The target is Regulatory protein RecX, from bacteria.

Target sequence: MTAKAAVNPVAAAFRFLAIRSHGISELKAKLKRKGFDDDAVISAVNHLIEIDAVNDERFAFEFAASRLRNKNWGPRKVAAELAARGVSQEIIGRVAGGVTHEREAELVKEALTKWFKKTACSTPLDRKAFAKAVRHLTGRGFGLDVTLDALRRLGDDEAS

Starting minibinder sequence: MKSPEEALKEAQEALEKHNVSPRTAEILERMARKFERTPALSEKIRQKLKKAFEEFAEVIEEEA

However plausible they seem, the structures and binding effects described here are computed, not measured.

## Binder positions 27 and 30

Would one expect weaker binding with leucine in place of Ile27 and lysine in place of Arg30, both in helix 2? Yes, far weaker binding is predicted. Ile27 rests against the target's Phe14, Leu17 and Ala18, while Arg30 lies beside the target's like-charged Arg58. The variant cannot be placed reliably, so neither swap can be singled out. The starting design remains the current lead.

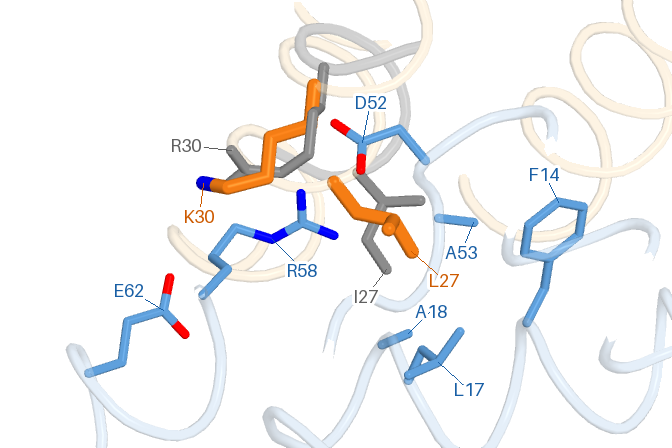
Leucine in place of Ile27 and lysine in place of Arg30 (old side chains gray, new orange), with target residues including Phe14, Leu17 and Arg58 in blue. The close-ups each come from a single predicted structure, whose polar contacts are dashed; the text follows the consensus of the predictions, so the two can differ.

## Binder position 45

Does binding survive methionine in place of Ile45, in helix 3? Yes, and it is predicted to improve. Ile45 only grazes the target's Glu50, whereas methionine also brushes its Ile51. A longer, flexible side chain may fit this edge better, though such light contacts explain little. This variant becomes the current lead.

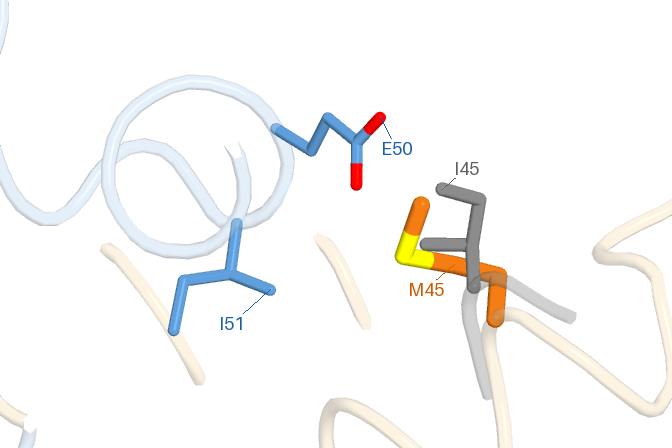
Methionine in place of Ile45, with target Glu50 and Ile51.

## Binder positions 27 and 63

Would phenylalanine in place of Ile27 and serine in place of Glu63 improve the current lead? No, a large setback is predicted. Ile27 meets the target's Phe14 and Leu17, and Glu63, in helix 3, forms a salt bridge with its Arg15. A rigid ring may crowd the first site and serine cannot keep the bridge, but no dependable binding arrangement emerges to test either idea.

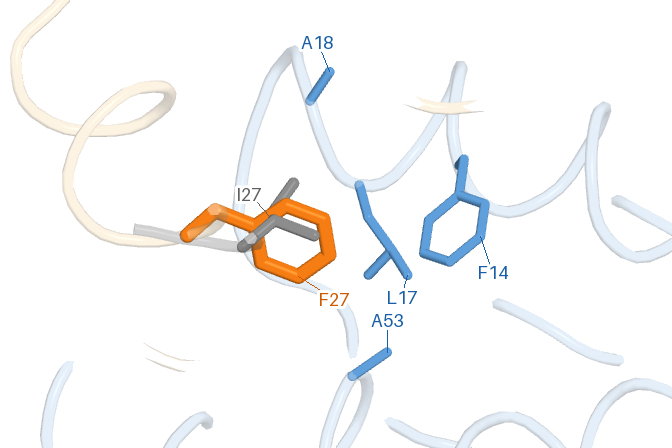
Phenylalanine in place of Ile27, with target Phe14, Leu17, Ala18 and Ala53.

## Binder position 31

Does serine in place of Met31, in helix 2, make a better binder? No, it is predicted to be far poorer. Met31 nestles against the target's Phe14, Ile51 and Ala53. The variant's placement is uncertain, but this lead probably depends on nonpolar contact that a small, polar serine cannot supply.

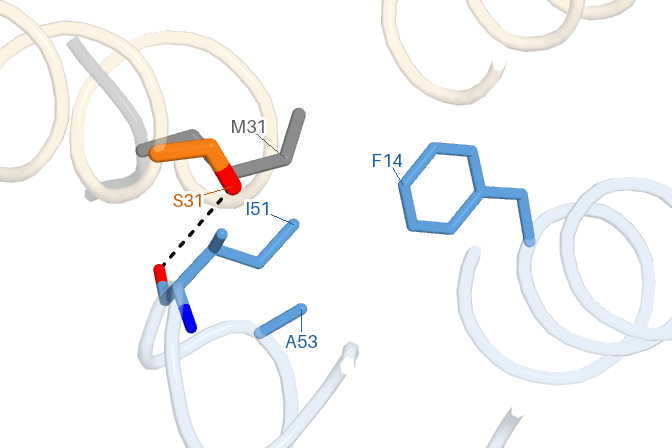
Serine in place of Met31, with target Phe14, Ile51 and Ala53.

## Binder position 31 again

Is lysine in place of Met31 likely to harm binding? Yes, severe harm is predicted. Lysine has roughly methionine's reach but brings a charge to the same nonpolar patch, where shedding water would be costly. That is an inference, since this variant also lacks a trustworthy bound structure.

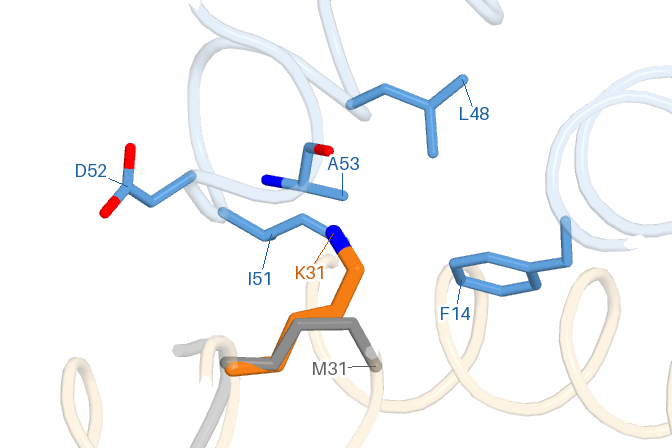
Lysine in place of Met31, overlaid on the earlier design's pose, with target Phe14, Ile51 and Ala53.

## Binder positions 55 and 62

Does the binder retain less affinity with glycine in place of Glu55 and aspartate in place of Glu62, both in helix 3? Yes, it is predicted to retain much less. Glu55 hydrogen-bonds to the target's Asn8 and lies against its Val10 and Phe14; glycine merely skims its Ala11 and Phe14. Asp62 keeps the salt bridge to target Arg15 and adds one to target Lys4. Glycine, which removes contact and tends to loosen helices, is the likelier cause.

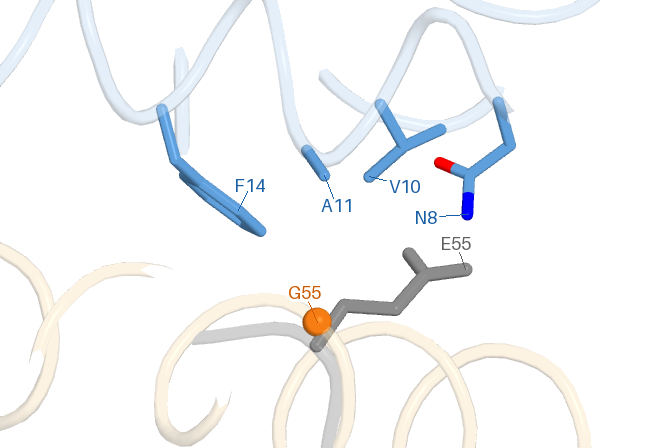
Glycine in place of Glu55, with target Asn8, Val10, Ala11 and Phe14.

## Binder positions 56 and 63

Would one anticipate weaker binding with valine in place of Phe56 and lysine in place of Glu63, both in helix 3? Yes, weaker binding is expected. Valine still touches the target's Phe14, though it is smaller and less suited to a helix. Lysine gives up the salt bridge to target Arg15, whose charge it shares, and finds no lasting partner. Either swap could contribute.

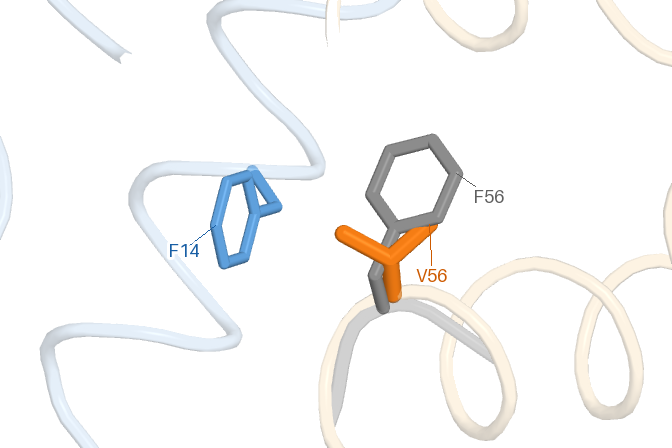
Valine in place of Phe56, with target Phe14.

## Binder positions 56 and 63 again

Does binding stay intact with leucine in place of Phe56 and methionine in place of Glu63? Yes, and modelled binding improves. Leucine keeps the contact with target Phe14, while methionine trades the bridge to target Arg15 for nonpolar contact with target Ala18. Binder Ser21 gains a hydrogen bond to that alanine's backbone, but it does so in the previous variant too. The gain therefore plausibly comes from the two new side chains, in unknown shares. Both are carried forward.

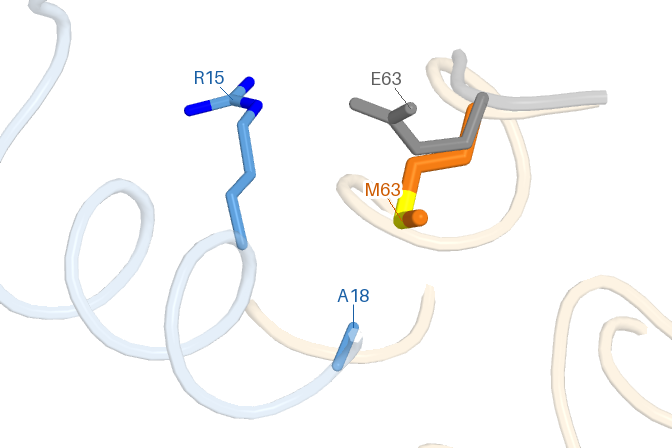
Methionine in place of Glu63, with target Arg15 and Ala18.

## Binder positions 21 and 27

Would alanine in place of Ser21, in a loop, and threonine in place of Ile27 improve the current lead? No, the prediction is a setback. Alanine lacks the hydroxyl that bonds to the backbone of target Ala18. Threonine, smaller and more polar than isoleucine, holds on to target Phe14 but loses target Leu17. Both losses may matter.

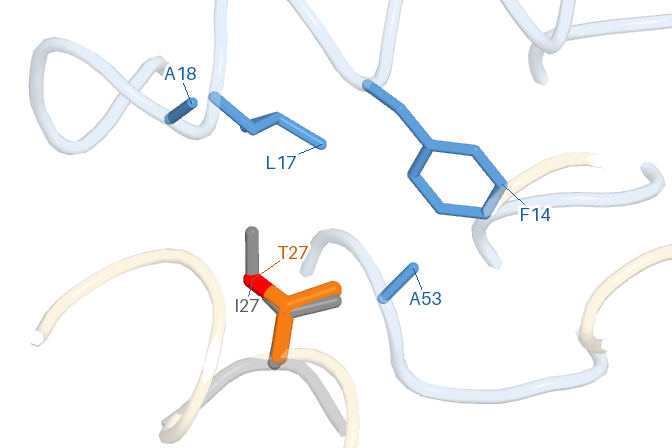
Threonine in place of Ile27, with target Phe14, Leu17, Ala18 and Ala53.

## Binder position 52

Is the variant with glutamate in place of Ala52, in helix 3, a better binder? No, its computed binding is far poorer. Alanine lightly touches the target's Phe14, His47 and Ile51, whereas glutamate presses against its Val10 and Phe14. The contact is closer, but lodging a charge among nonpolar groups probably costs more than it returns.

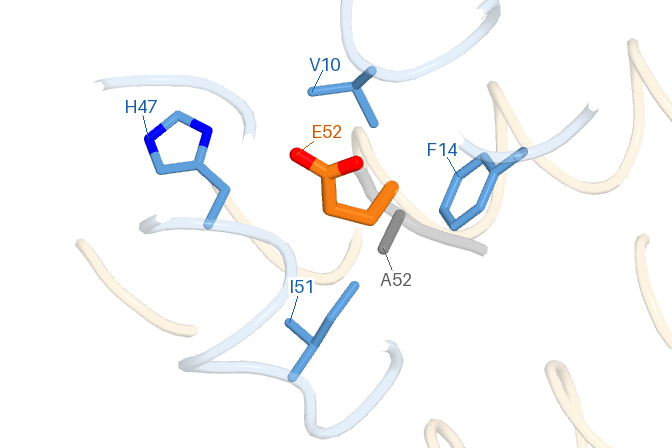
Glutamate in place of Ala52, with target Val10, Phe14, His47 and Ile51.

## Binder positions 23, 49, 55 and 62

Is it likely harmful to combine histidine in place of Arg23, phenylalanine in place of Leu49, threonine in place of Glu55 and aspartate in place of Glu62? No, a benefit is predicted. In helix 2, His23 gives up arginine's salt bridge to target Glu62 but hydrogen-bonds to the backbone of target Ile19. In helix 3, Phe49 keeps leucine's contact with target Ile51, and Asp62 preserves the bridge to target Arg15.

Thr55 loses the hydrogen bond to the target's Asn8 yet covers its Val10, Ala11 and Phe14, suggesting that packing matters more here than that bond. No single swap can be credited, and all four enter the current lead.

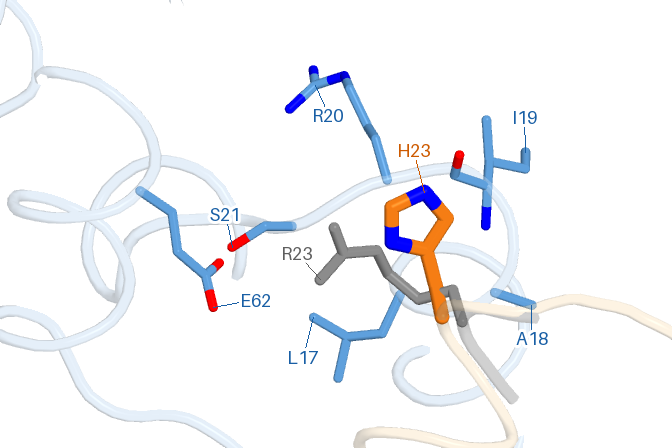
Histidine in place of Arg23, with target Ala18, Ile19, Arg20 and Glu62.

## Binder position 44

Does the variant with arginine in place of Lys44 retain less affinity? No, predicted affinity is about the same. Neither side chain at this helix 3 position engages the target consistently, and the charge is unchanged. The current lead keeps lysine.

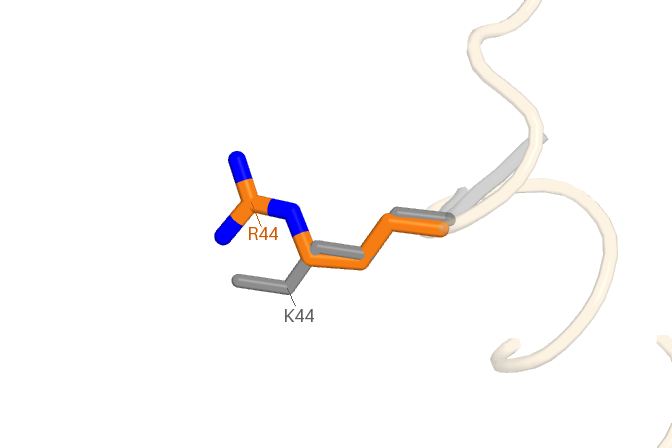
Arginine in place of Lys44, with no target residue near enough to draw.

## Binder position 63

Would one expect weaker binding with leucine in place of Met63? No, comparable binding is expected. Methionine sits against the target's Ala18, while leucine only brushes its Arg15 and Ala18, so snug contact here seems dispensable. Methionine stays.

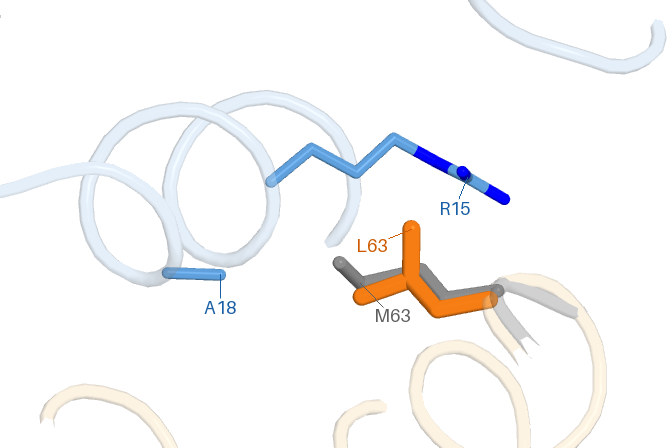
Leucine in place of Met63, with target Arg15 and Ala18.

## Binder position 52 again

Does binding survive tyrosine in place of Ala52? Yes, it is predicted to be about unchanged. Unlike alanine, tyrosine leans firmly on the target's Val10, His47 and Ile51, and it hydrogen-bonds to that histidine. Binder Met45 and Lys48 lose packing with target Glu50, and Lys48 loses its backbone hydrogen bond to target His47, perhaps cancelling the gain. Room for tyrosine suggests that glutamate's problem is charge rather than size. Alanine stays.

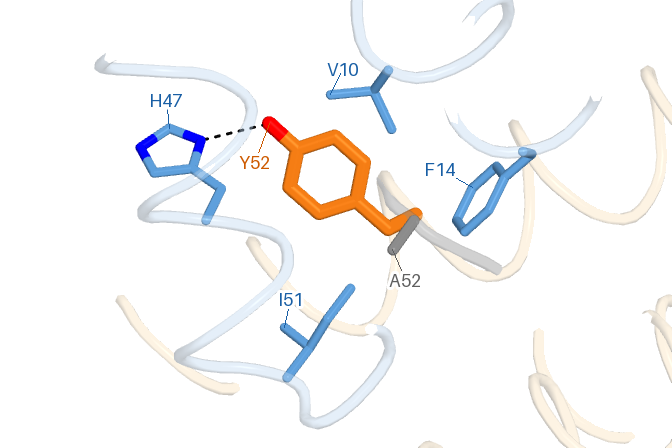
Tyrosine in place of Ala52, with target Val10, Phe14, His47 and Ile51.

## Binder positions 27, 31, 49 and 56

Would the current lead improve with methionine in place of Ile27, serine in place of Met31, tyrosine in place of Phe49 and methionine in place of Leu56? No, a lateral change is predicted. Met27 keeps the target's Phe14 and Leu17 and exchanges its Ala53 for Ala18. Tyr49 and Met56 maintain contact with target Ile51 and Phe14, respectively.

Ser31 replaces nonpolar packing with a hydrogen bond to the backbone of target Ile51. Binder Thr24 gains hydrogen bonds to target Ala18, while binder Ser21 and His23 lose theirs to the target. Serine alone is very damaging in an earlier lead, so its changed surroundings presumably compensate. None of these swaps is kept.

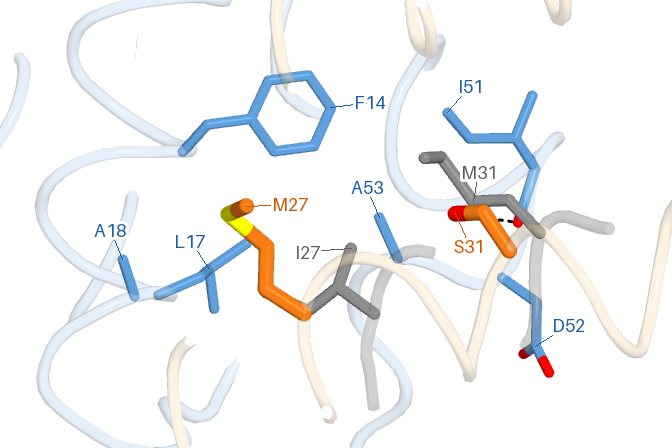
Methionine in place of Ile27 and serine in place of Met31, with target Phe14, Leu17, Ala18 and Ile51.

## Binder position 49

Does tyrosine in place of Phe49, on its own, make a better binder? No, the two are predicted to be on par. Either ring rests on target Ile51, and the added hydroxyl brings no evident advantage. Binder Met63 gains contact with target Arg15, while binder His23 loses its hydrogen bond to target Ile19. Phenylalanine stays.

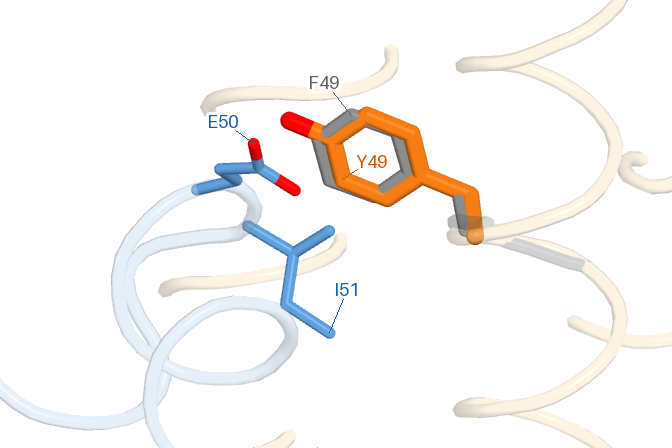
Tyrosine in place of Phe49, with target Glu50 and Ile51.

## Binder position 23

Does the variant with serine in place of His23 retain less affinity? No, computed affinity is about the same. Histidine contacts the target's Ala18, Ile19 and Arg20, whereas serine reaches only Ala18 and lacks the hydrogen bond to Ile19. Those extra contacts apparently add little. The current lead is unchanged.

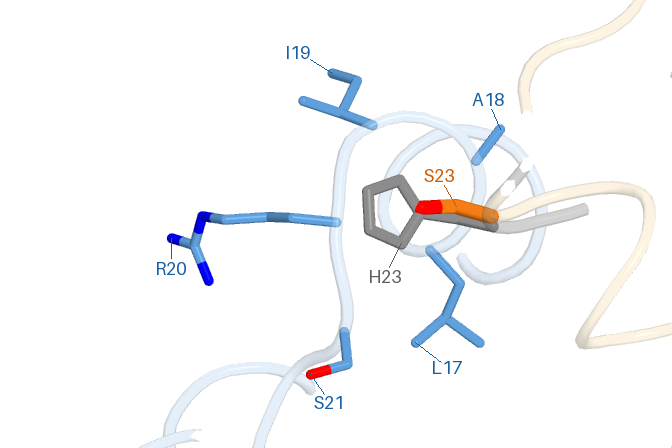
Serine in place of His23, with target Ala18, Ile19 and Arg20.

## What RecX wants from a binder

The best design overall carries His23, Met45, Phe49, Thr55, Leu56, Asp62 and Met63, and is predicted to bind far better than the starting design.

Final sequence: MKSPEEALKEAQEALEKHNVSPHTAEILERMARKFERTPALSEKMRQKFKKAFETLAEVIEDMA

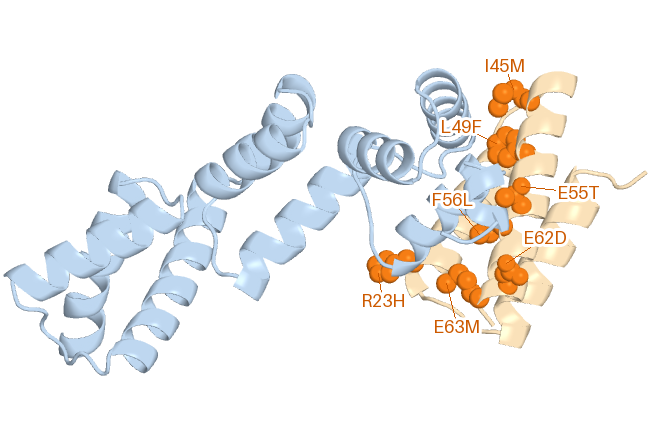
The final complex, with the target pale blue, the binder pale orange and side chains that differ from the start as orange spheres.

The predictions favor a largely nonpolar face across helices 2 and 3. Binder Ile27, Met31, Thr55, Leu56 and Val59 surround the target's Phe14, while Met31 and an aromatic ring at position 49 cover its Ile51. At the edge, methionine at position 45 is the only swap shown to help alone. The favored design also keeps polar links: binder Ser21 to the backbone of target Ala18, binder Lys48 to target Glu50, and an acidic residue at binder position 62 to target Arg15.

The binder has some latitude, accepting serine at 23, arginine at 44, tyrosine at 49 or 52, and leucine at 63. The predictions argue against lysine at 31, glutamate at 52, and serine at 31 without accompanying changes. Less certainly, because each comes paired with another swap, they disfavor glycine at 55, valine at 56, lysine at 63, and leucine, phenylalanine or threonine at 27.